A phenylalanine on a β-strand, flanked by a valine and an aspartate, is the landmark of this site on a peptidylprolyl isomerase from Chlamydomonadales. Around it lie an aromatic pocket, a glycine-rich loop and a pair of arginines. The binder is a nanobody, numbered sequentially along its chain rather than by an antibody scheme. All structures and outcomes here come from computation, not measurement.

Target sequence: MALLQTRSVVARCSTAARRAAPARLLSVRTYAADGLTTSKSGLQWKDVEEGTGPAPAKGSTIRCHYNGRLTNGTVFDSSYQRGRPLSFQIGVGQVIKGWDMGILGAEDIPPMKEGGKRLLVIPPELGYGARGAGGVIPPNATLEFDVELLGRK

Starting nanobody: EVQLVESGGGLVRAGGSLRLSCAASLRSSDIDILATGWFRQDPGKEREFVAAIFSVSGGTSYPDSVKGRFTISKDNARNAVYLQMNNLKPEDTAVYYCAVMELFVGPREGYSYWGQGTQVTVSS

At the outset, the binder's CDR1 meets the target's Arg82 and Arg84, CDR2 covers the landmark Phe76, and CDR3 reaches Ile96 and Phe145. Each candidate is compared with the baseline, the best design so far.

## Candidate 1: position 56

For valine 56 to leucine, predicted binding to the target is much lower. The binder's Val56, in CDR2, rests against the target's helical Gln81 and Arg82. With leucine, no reliable complex emerges. The spot may be sensitive to side-chain shape, but there are no new contacts to confirm this.

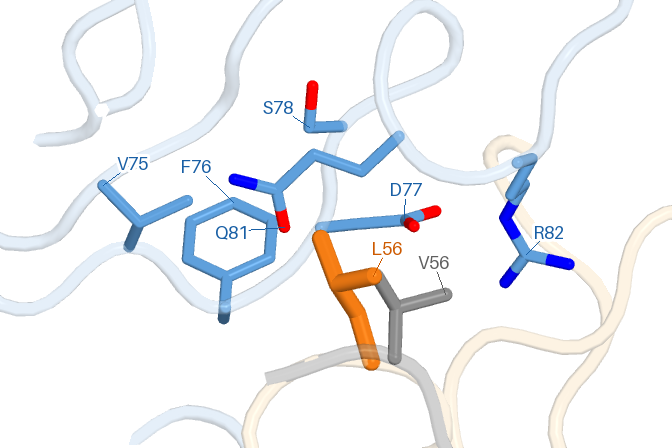
Valine 56 to leucine near the target's Gln81 and Arg82, with the old side chain gray, the new one orange and target residues blue. Here and below, any dashes link polar atoms that lie close in one sampled model; the discussion ignores those that don't recur across predictions.

## Candidate 2: positions 56 and 61

Our model suggests that valine 56 to aspartate with serine 61 to proline severely hinders recognition. Aspartate puts charge in place of a nonpolar contact, and proline lacks the hydroxyl of Ser61, which hydrogen-bonds to the target's Gly135 backbone. The binding mode becomes uncertain, and either edit could be responsible.

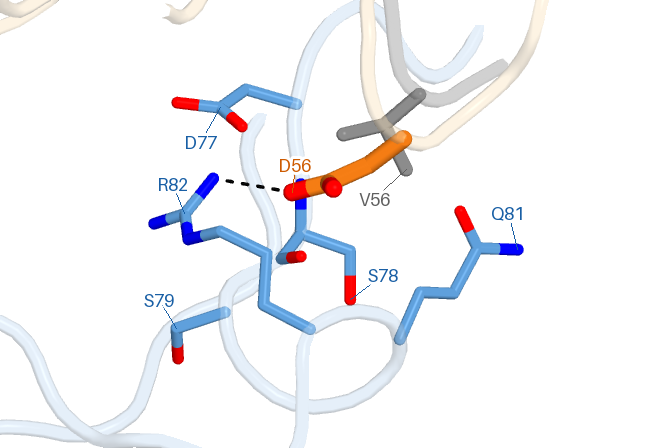
Valine 56 to aspartate near the target's Asp77, Gln81 and Arg82.

## Candidate 3: positions 34 and 106

Against the baseline, leucine 34 to methionine with glycine 106 to serine leaves predicted affinity about level. Methionine, in CDR1, keeps leucine's contact with the target's Phe76 but not Asp77, which the binder's Leu103 now meets. Serine gives up a backbone hydrogen bond to the target's Gln94. These shifts may cancel, and the baseline stands.

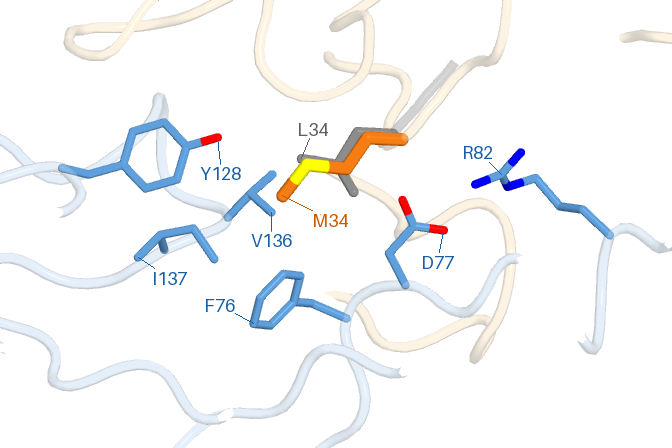
Leucine 34 to methionine beside the target's Phe76 and Asp77.

## Candidate 4: position 110

For glycine 110 to aspartate, predicted binding is steady. Neither residue makes lasting contact with the target, which probably explains why this CDR3 position accepts a charge. The edit is not kept.

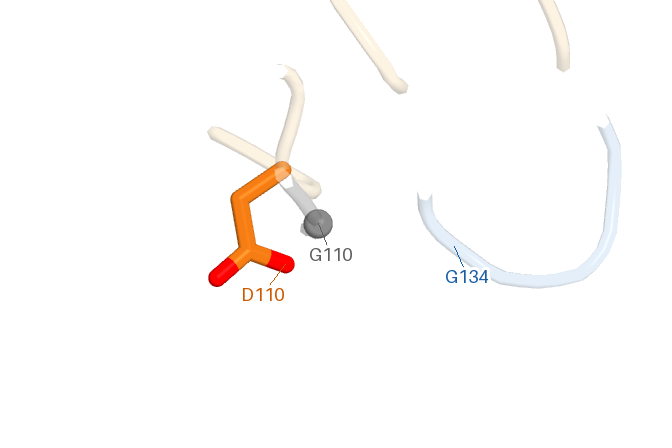
Glycine 110 to aspartate near the target's Gly134.

## Candidate 5: positions 56 and 111

Our model suggests that valine 56 to glutamate with tyrosine 111 to asparagine greatly weakens recognition. The CDR3 tyrosine lies against the target's Gly134 and hydrogen-bonds to its backbone, a reach asparagine may lack. Glutamate could in principle pair with the target's Arg82, but no dependable pose appears, and the two effects cannot be separated.

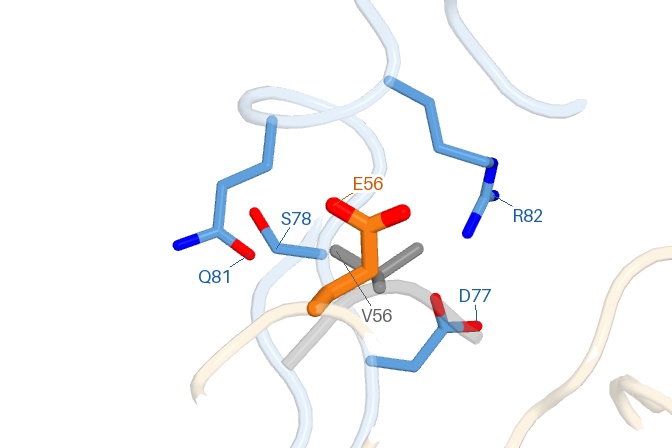
Valine 56 to glutamate near the target's Gln81 and Arg82.

## Candidate 6: position 34

Relative to the baseline, leucine 34 to arginine sharply lowers predicted affinity. Leucine sits against the target's Phe76 and Asp77, whereas arginine leaves the complex unresolved. Although that aspartate offers an opposite charge, a long cation may fit poorly beside an aromatic ring and the target's own Arg82.

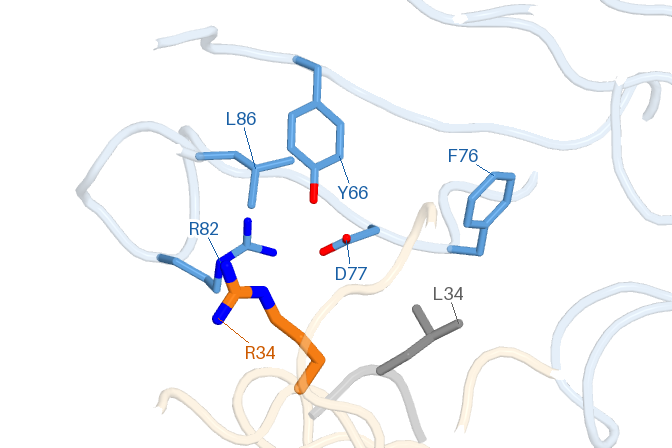
Leucine 34 to arginine near the target's Phe76, Asp77 and Arg82.

## Candidate 7: positions 56 and 104

For valine 56 to glycine with phenylalanine 104 to proline, predicted binding is lower. Glycine removes the side chain facing the target's helix, and proline removes the CDR3 ring lodged against the target's Ile96 and Phe145. Both sacrifice nonpolar surface, a plausible cost, though the pose is too uncertain to tell.

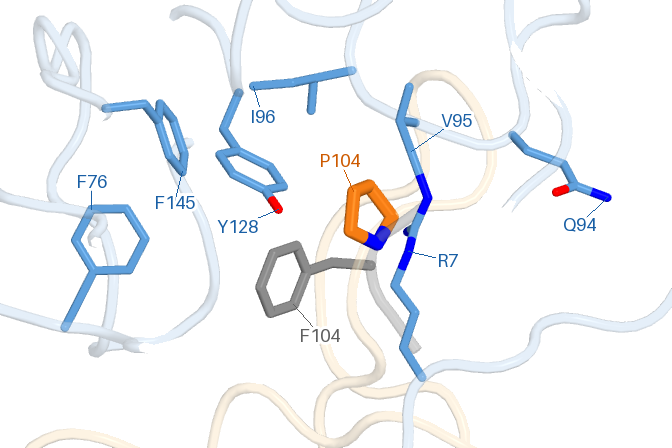
Phenylalanine 104 to proline near the target's Ile96 and Phe145.

## Candidate 8: positions 32 and 54

Our model suggests that aspartate 32 to asparagine with phenylalanine 54 to tryptophan greatly enhances recognition. Aspartate forms salt bridges with the target's Arg82 and Arg84. Asparagine instead leans on Arg82 and hydrogen-bonds to Arg84 and the Pro85 backbone.

In CDR2, tryptophan keeps phenylalanine's contacts with the target's Phe76 and Val136, extends to Asp77 and Ile137, and hydrogen-bonds to the Val136 backbone. An indole suits such a spot, offering both a broad face and an NH donor. The nanobody also repositions, its Asp30 pairing with the target's Lys153 and its Ile31 backbone bonding to Arg84. Credit cannot be divided here, and both edits enter the baseline.

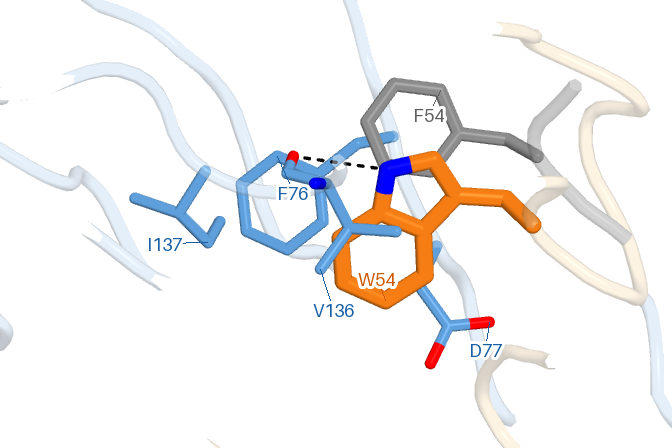
Phenylalanine 54 to tryptophan among the target's Phe76, Asp77, Val136 and Ile137.

## Candidate 9: position 112

Against the new baseline, serine 112 to alanine lowers predicted affinity. Neither side chain engages the target. Elsewhere, the binder's Asn32 loses its bond to the target's Pro85, and its Phe104 leaves Phe76. Any effect of this CDR3 edit appears indirect.

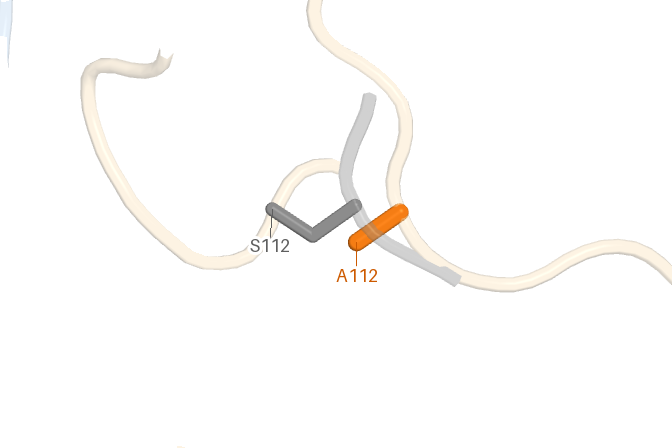
Serine 112 to alanine, with no target residue close enough to draw.

## Candidate 10: positions 34 and 104

For leucine 34 to asparagine with phenylalanine 104 to asparagine, predicted binding is far lower. Leucine now only grazes the target, and its replacement gains a hydrogen bond to Asp77. The binder's Phe104, however, fills a pocket of the target's Tyr66, Phe76, Leu86, Ile96, Trp99 and Phe145, and its backbone bonds to Ile96. Asparagine retains only Leu86, and the pose moves. Vacating the pocket is a likely cost, although neither edit is isolated.

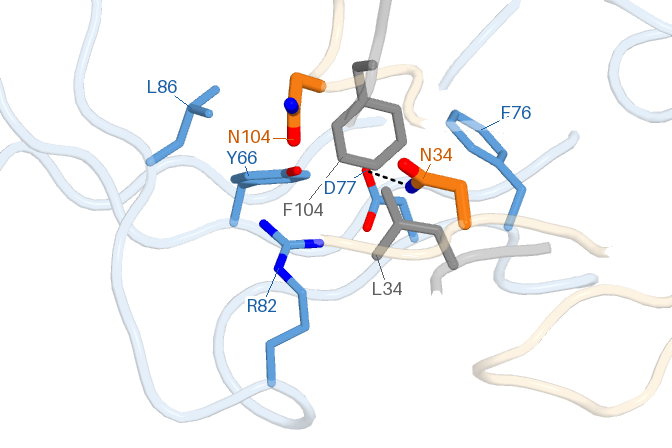
Phenylalanine 104 and leucine 34 to asparagine near the target's Tyr66, Phe76, Asp77 and Leu86, with the old binder laid onto the new pose.

## Candidate 11: position 107

Our model suggests that proline 107 to glycine enhances recognition. Proline just brushes the target's Gly127 and Arg131, and glycine makes no persistent contact. Nearby, the binder's Glu109 gains a backbone-to-backbone hydrogen bond with the target's Gly134, although Asn32 loses its bond to Pro85 and Phe104 packs less against Ile96. A more flexible CDR3 may settle better against the glycine-rich loop. Gly107 joins the baseline.

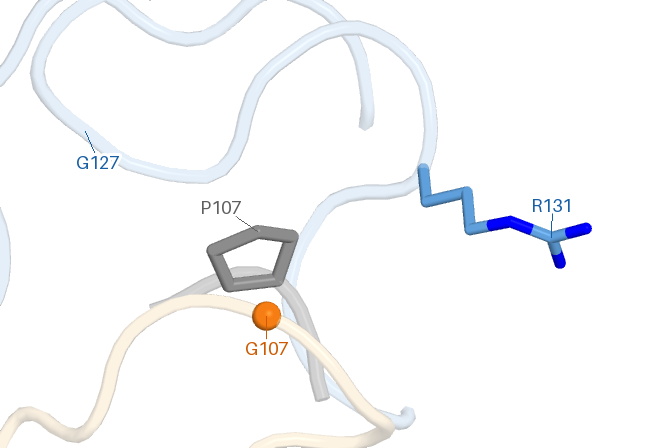
Proline 107 to glycine near the target's Gly127 and Arg131.

## Candidate 12: position 103

Relative to this baseline, leucine 103 to proline steeply reduces predicted affinity. The CDR3 leucine spans the target's Leu86, Phe88 and Gln94, while proline reaches only Leu86. The binder's Trp54 also loses its hydrogen bond to the target's Val136. Proline's short reach and constrained backbone may both contribute.

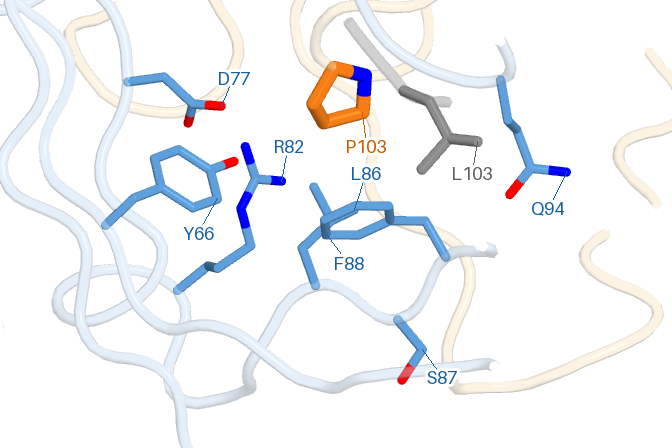
Leucine 103 to proline beside the target's Leu86, Phe88 and Gln94.

## Candidate 13: positions 54 and 109

For tryptophan 54 to isoleucine with glutamate 109 to valine, predicted binding is much lower. Isoleucine still meets the target's Phe76 and Val136 but gives up Asp77, Ile137 and the hydrogen bond. Valine rests on the target's Tyr128, without glutamate's backbone bond to Gly134. The pose changes, and nonpolar contact seems a poor substitute for the lost bonds.

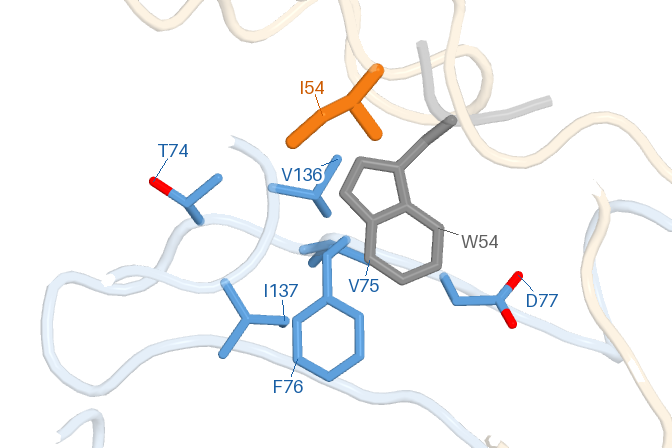
Tryptophan 54 to isoleucine near the target's Phe76, Asp77, Val136 and Ile137.

## Candidate 14: position 54

Our model suggests that tryptophan 54 to phenylalanine strongly hinders recognition. This reversion isolates the position. Phenylalanine touches the target's Phe76 and Val136, but misses Asp77 and Ile137 and cannot donate the hydrogen bond. The binder's Ser57 also loses its hold on Phe76. An aromatic ring alone seems insufficient, with the indole's size, its NH or both making the difference.

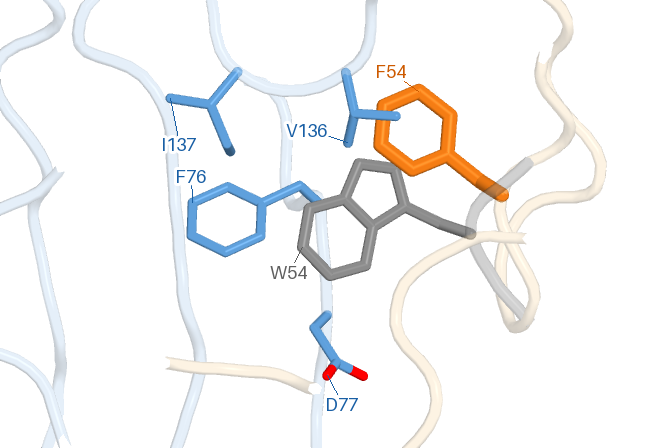
Tryptophan 54 to phenylalanine among the target's Phe76, Asp77, Val136 and Ile137.

## Candidate 15: positions 54 and 56

Against the baseline, tryptophan 54 to serine with valine 56 to isoleucine lowers predicted affinity greatly. Serine scarcely reaches the target's Phe76 and Val136, and as the binder shifts, isoleucine meets Asp77 and Gln81 rather than Gln81 and Arg82. Losing the indole could account for the result, so isoleucine's own effect remains unknown.

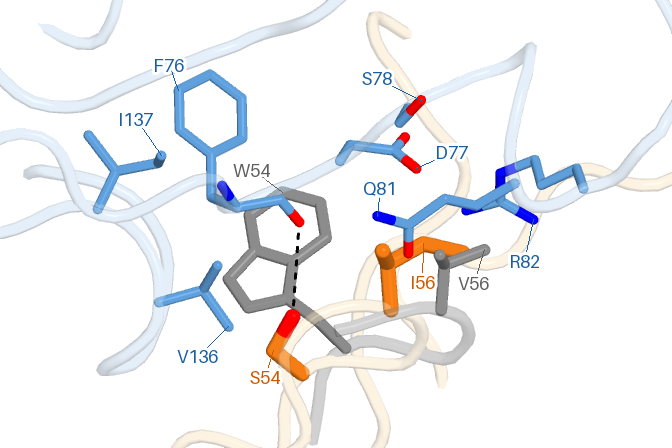
Valine 56 to isoleucine and tryptophan 54 to serine near the target's Phe76, Asp77, Gln81 and Val136.

## Candidate 16: position 112

For serine 112 to alanine, now alongside Gly107, predicted binding is essentially unchanged. Again neither residue holds the target, though the binder's Ala52 and Ser61 lose packing on the target's Gly135. The contacts do not explain the difference from candidate 9. Serine stays.

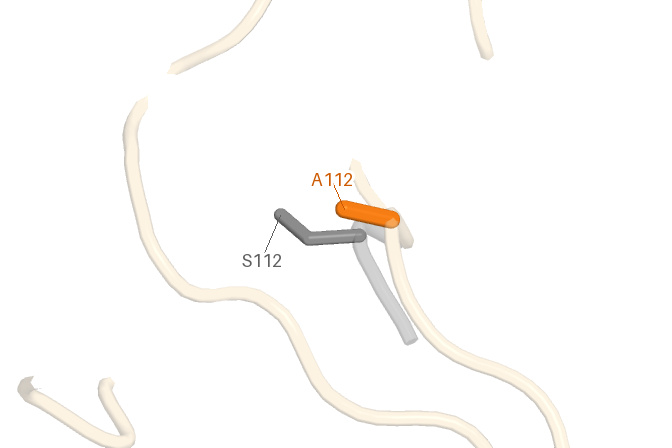
Serine 112 to alanine, with no target residue within drawing range.

## Candidate 17: position 59

Our model suggests that glycine 59 to isoleucine improves recognition. Glycine has no stable contact, whereas isoleucine extends from CDR2 to skim the target's Thr74, Val75 and Phe76. A little added nonpolar cover may help, though such light contact is an incomplete explanation. Ile59 enters the baseline.

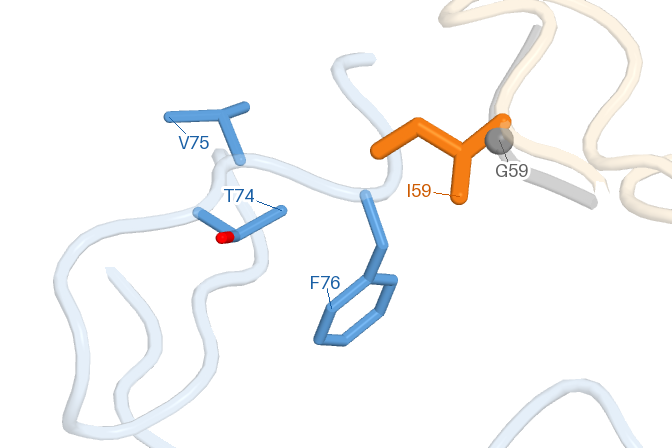
Glycine 59 to isoleucine beside the target's Thr74, Val75 and Phe76.

## Candidate 18: position 34

Relative to that baseline, leucine 34 to tryptophan lowers predicted affinity by a wide margin. Where leucine makes only glancing contact, tryptophan hydrogen-bonds to the target's Tyr66 and Asp77 and presses against both, along with Phe76 and Phe145. Yet the binder's Trp54 loses Asp77, and its Phe39 and Ala52 leave the target's Gly134 and Gly135. The bulky ring may win its contacts by displacing more useful ones.

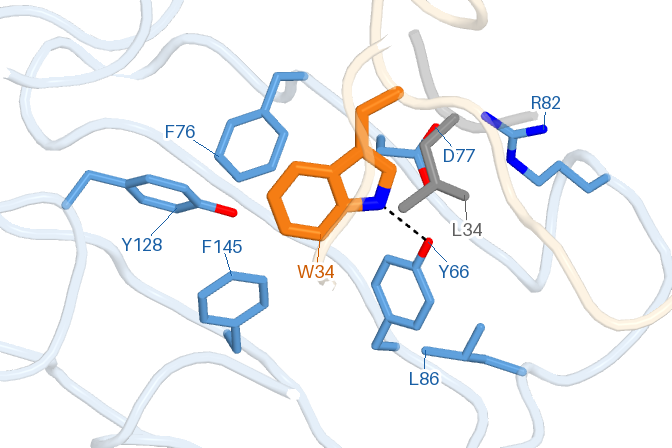
Leucine 34 to tryptophan among the target's Tyr66, Phe76, Asp77 and Phe145.

## The resulting design

The best design overall is candidate 17, which carries aspartate 32 to asparagine, phenylalanine 54 to tryptophan, glycine 59 to isoleucine and proline 107 to glycine. Its interface is modelled with confidence, and its predicted binding far exceeds that of the start.

Final nanobody: EVQLVESGGGLVRAGGSLRLSCAASLRSSDINILATGWFRQDPGKEREFVAAIWSVSGITSYPDSVKGRFTISKDNARNAVYLQMNNLKPEDTAVYYCAVMELFVGGREGYSYWGQGTQVTVSS

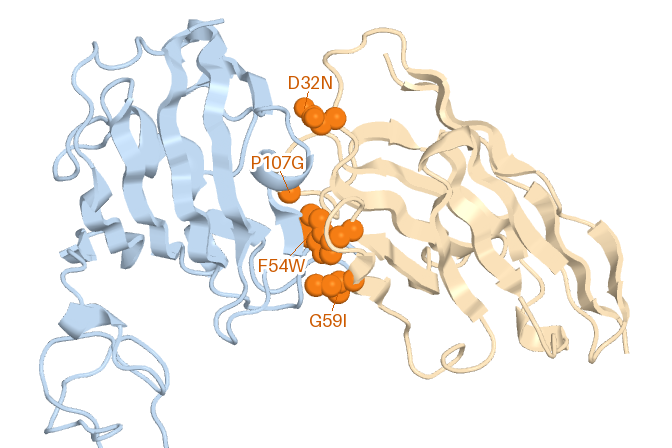
The final complex, with the target pale blue, the binder pale orange and side chains that differ from the start as orange spheres.

## What this target asks of a binder

The predictions most clearly favor tryptophan at binder position 54, spanning the target's Phe76 and Val136 and bonding to the latter's backbone. They favor leucine at 103 against the target's Leu86 and Phe88, and phenylalanine at 104 in the aromatic pocket, although 104 is only changed in pairs. Valine remains the choice at 56, with modest nonpolar side chains at 34, isoleucine at 59 and flexible glycine at 107.

Around this core, the favored design hydrogen-bonds to the target's exposed Gly134 and Gly135 backbone through Ser61, Glu109 and Tyr111. Its Asn32 and Asp30 meet the target's Arg84 and Lys153, though neither contact is tested alone.

The predictions disfavor smaller residues at 54, leucine at 56, proline at 103, and arginine or tryptophan at 34. Above all, they caution against gaining local contacts at the expense of the binder's fit across Phe76 and the glycine-rich loop of the target.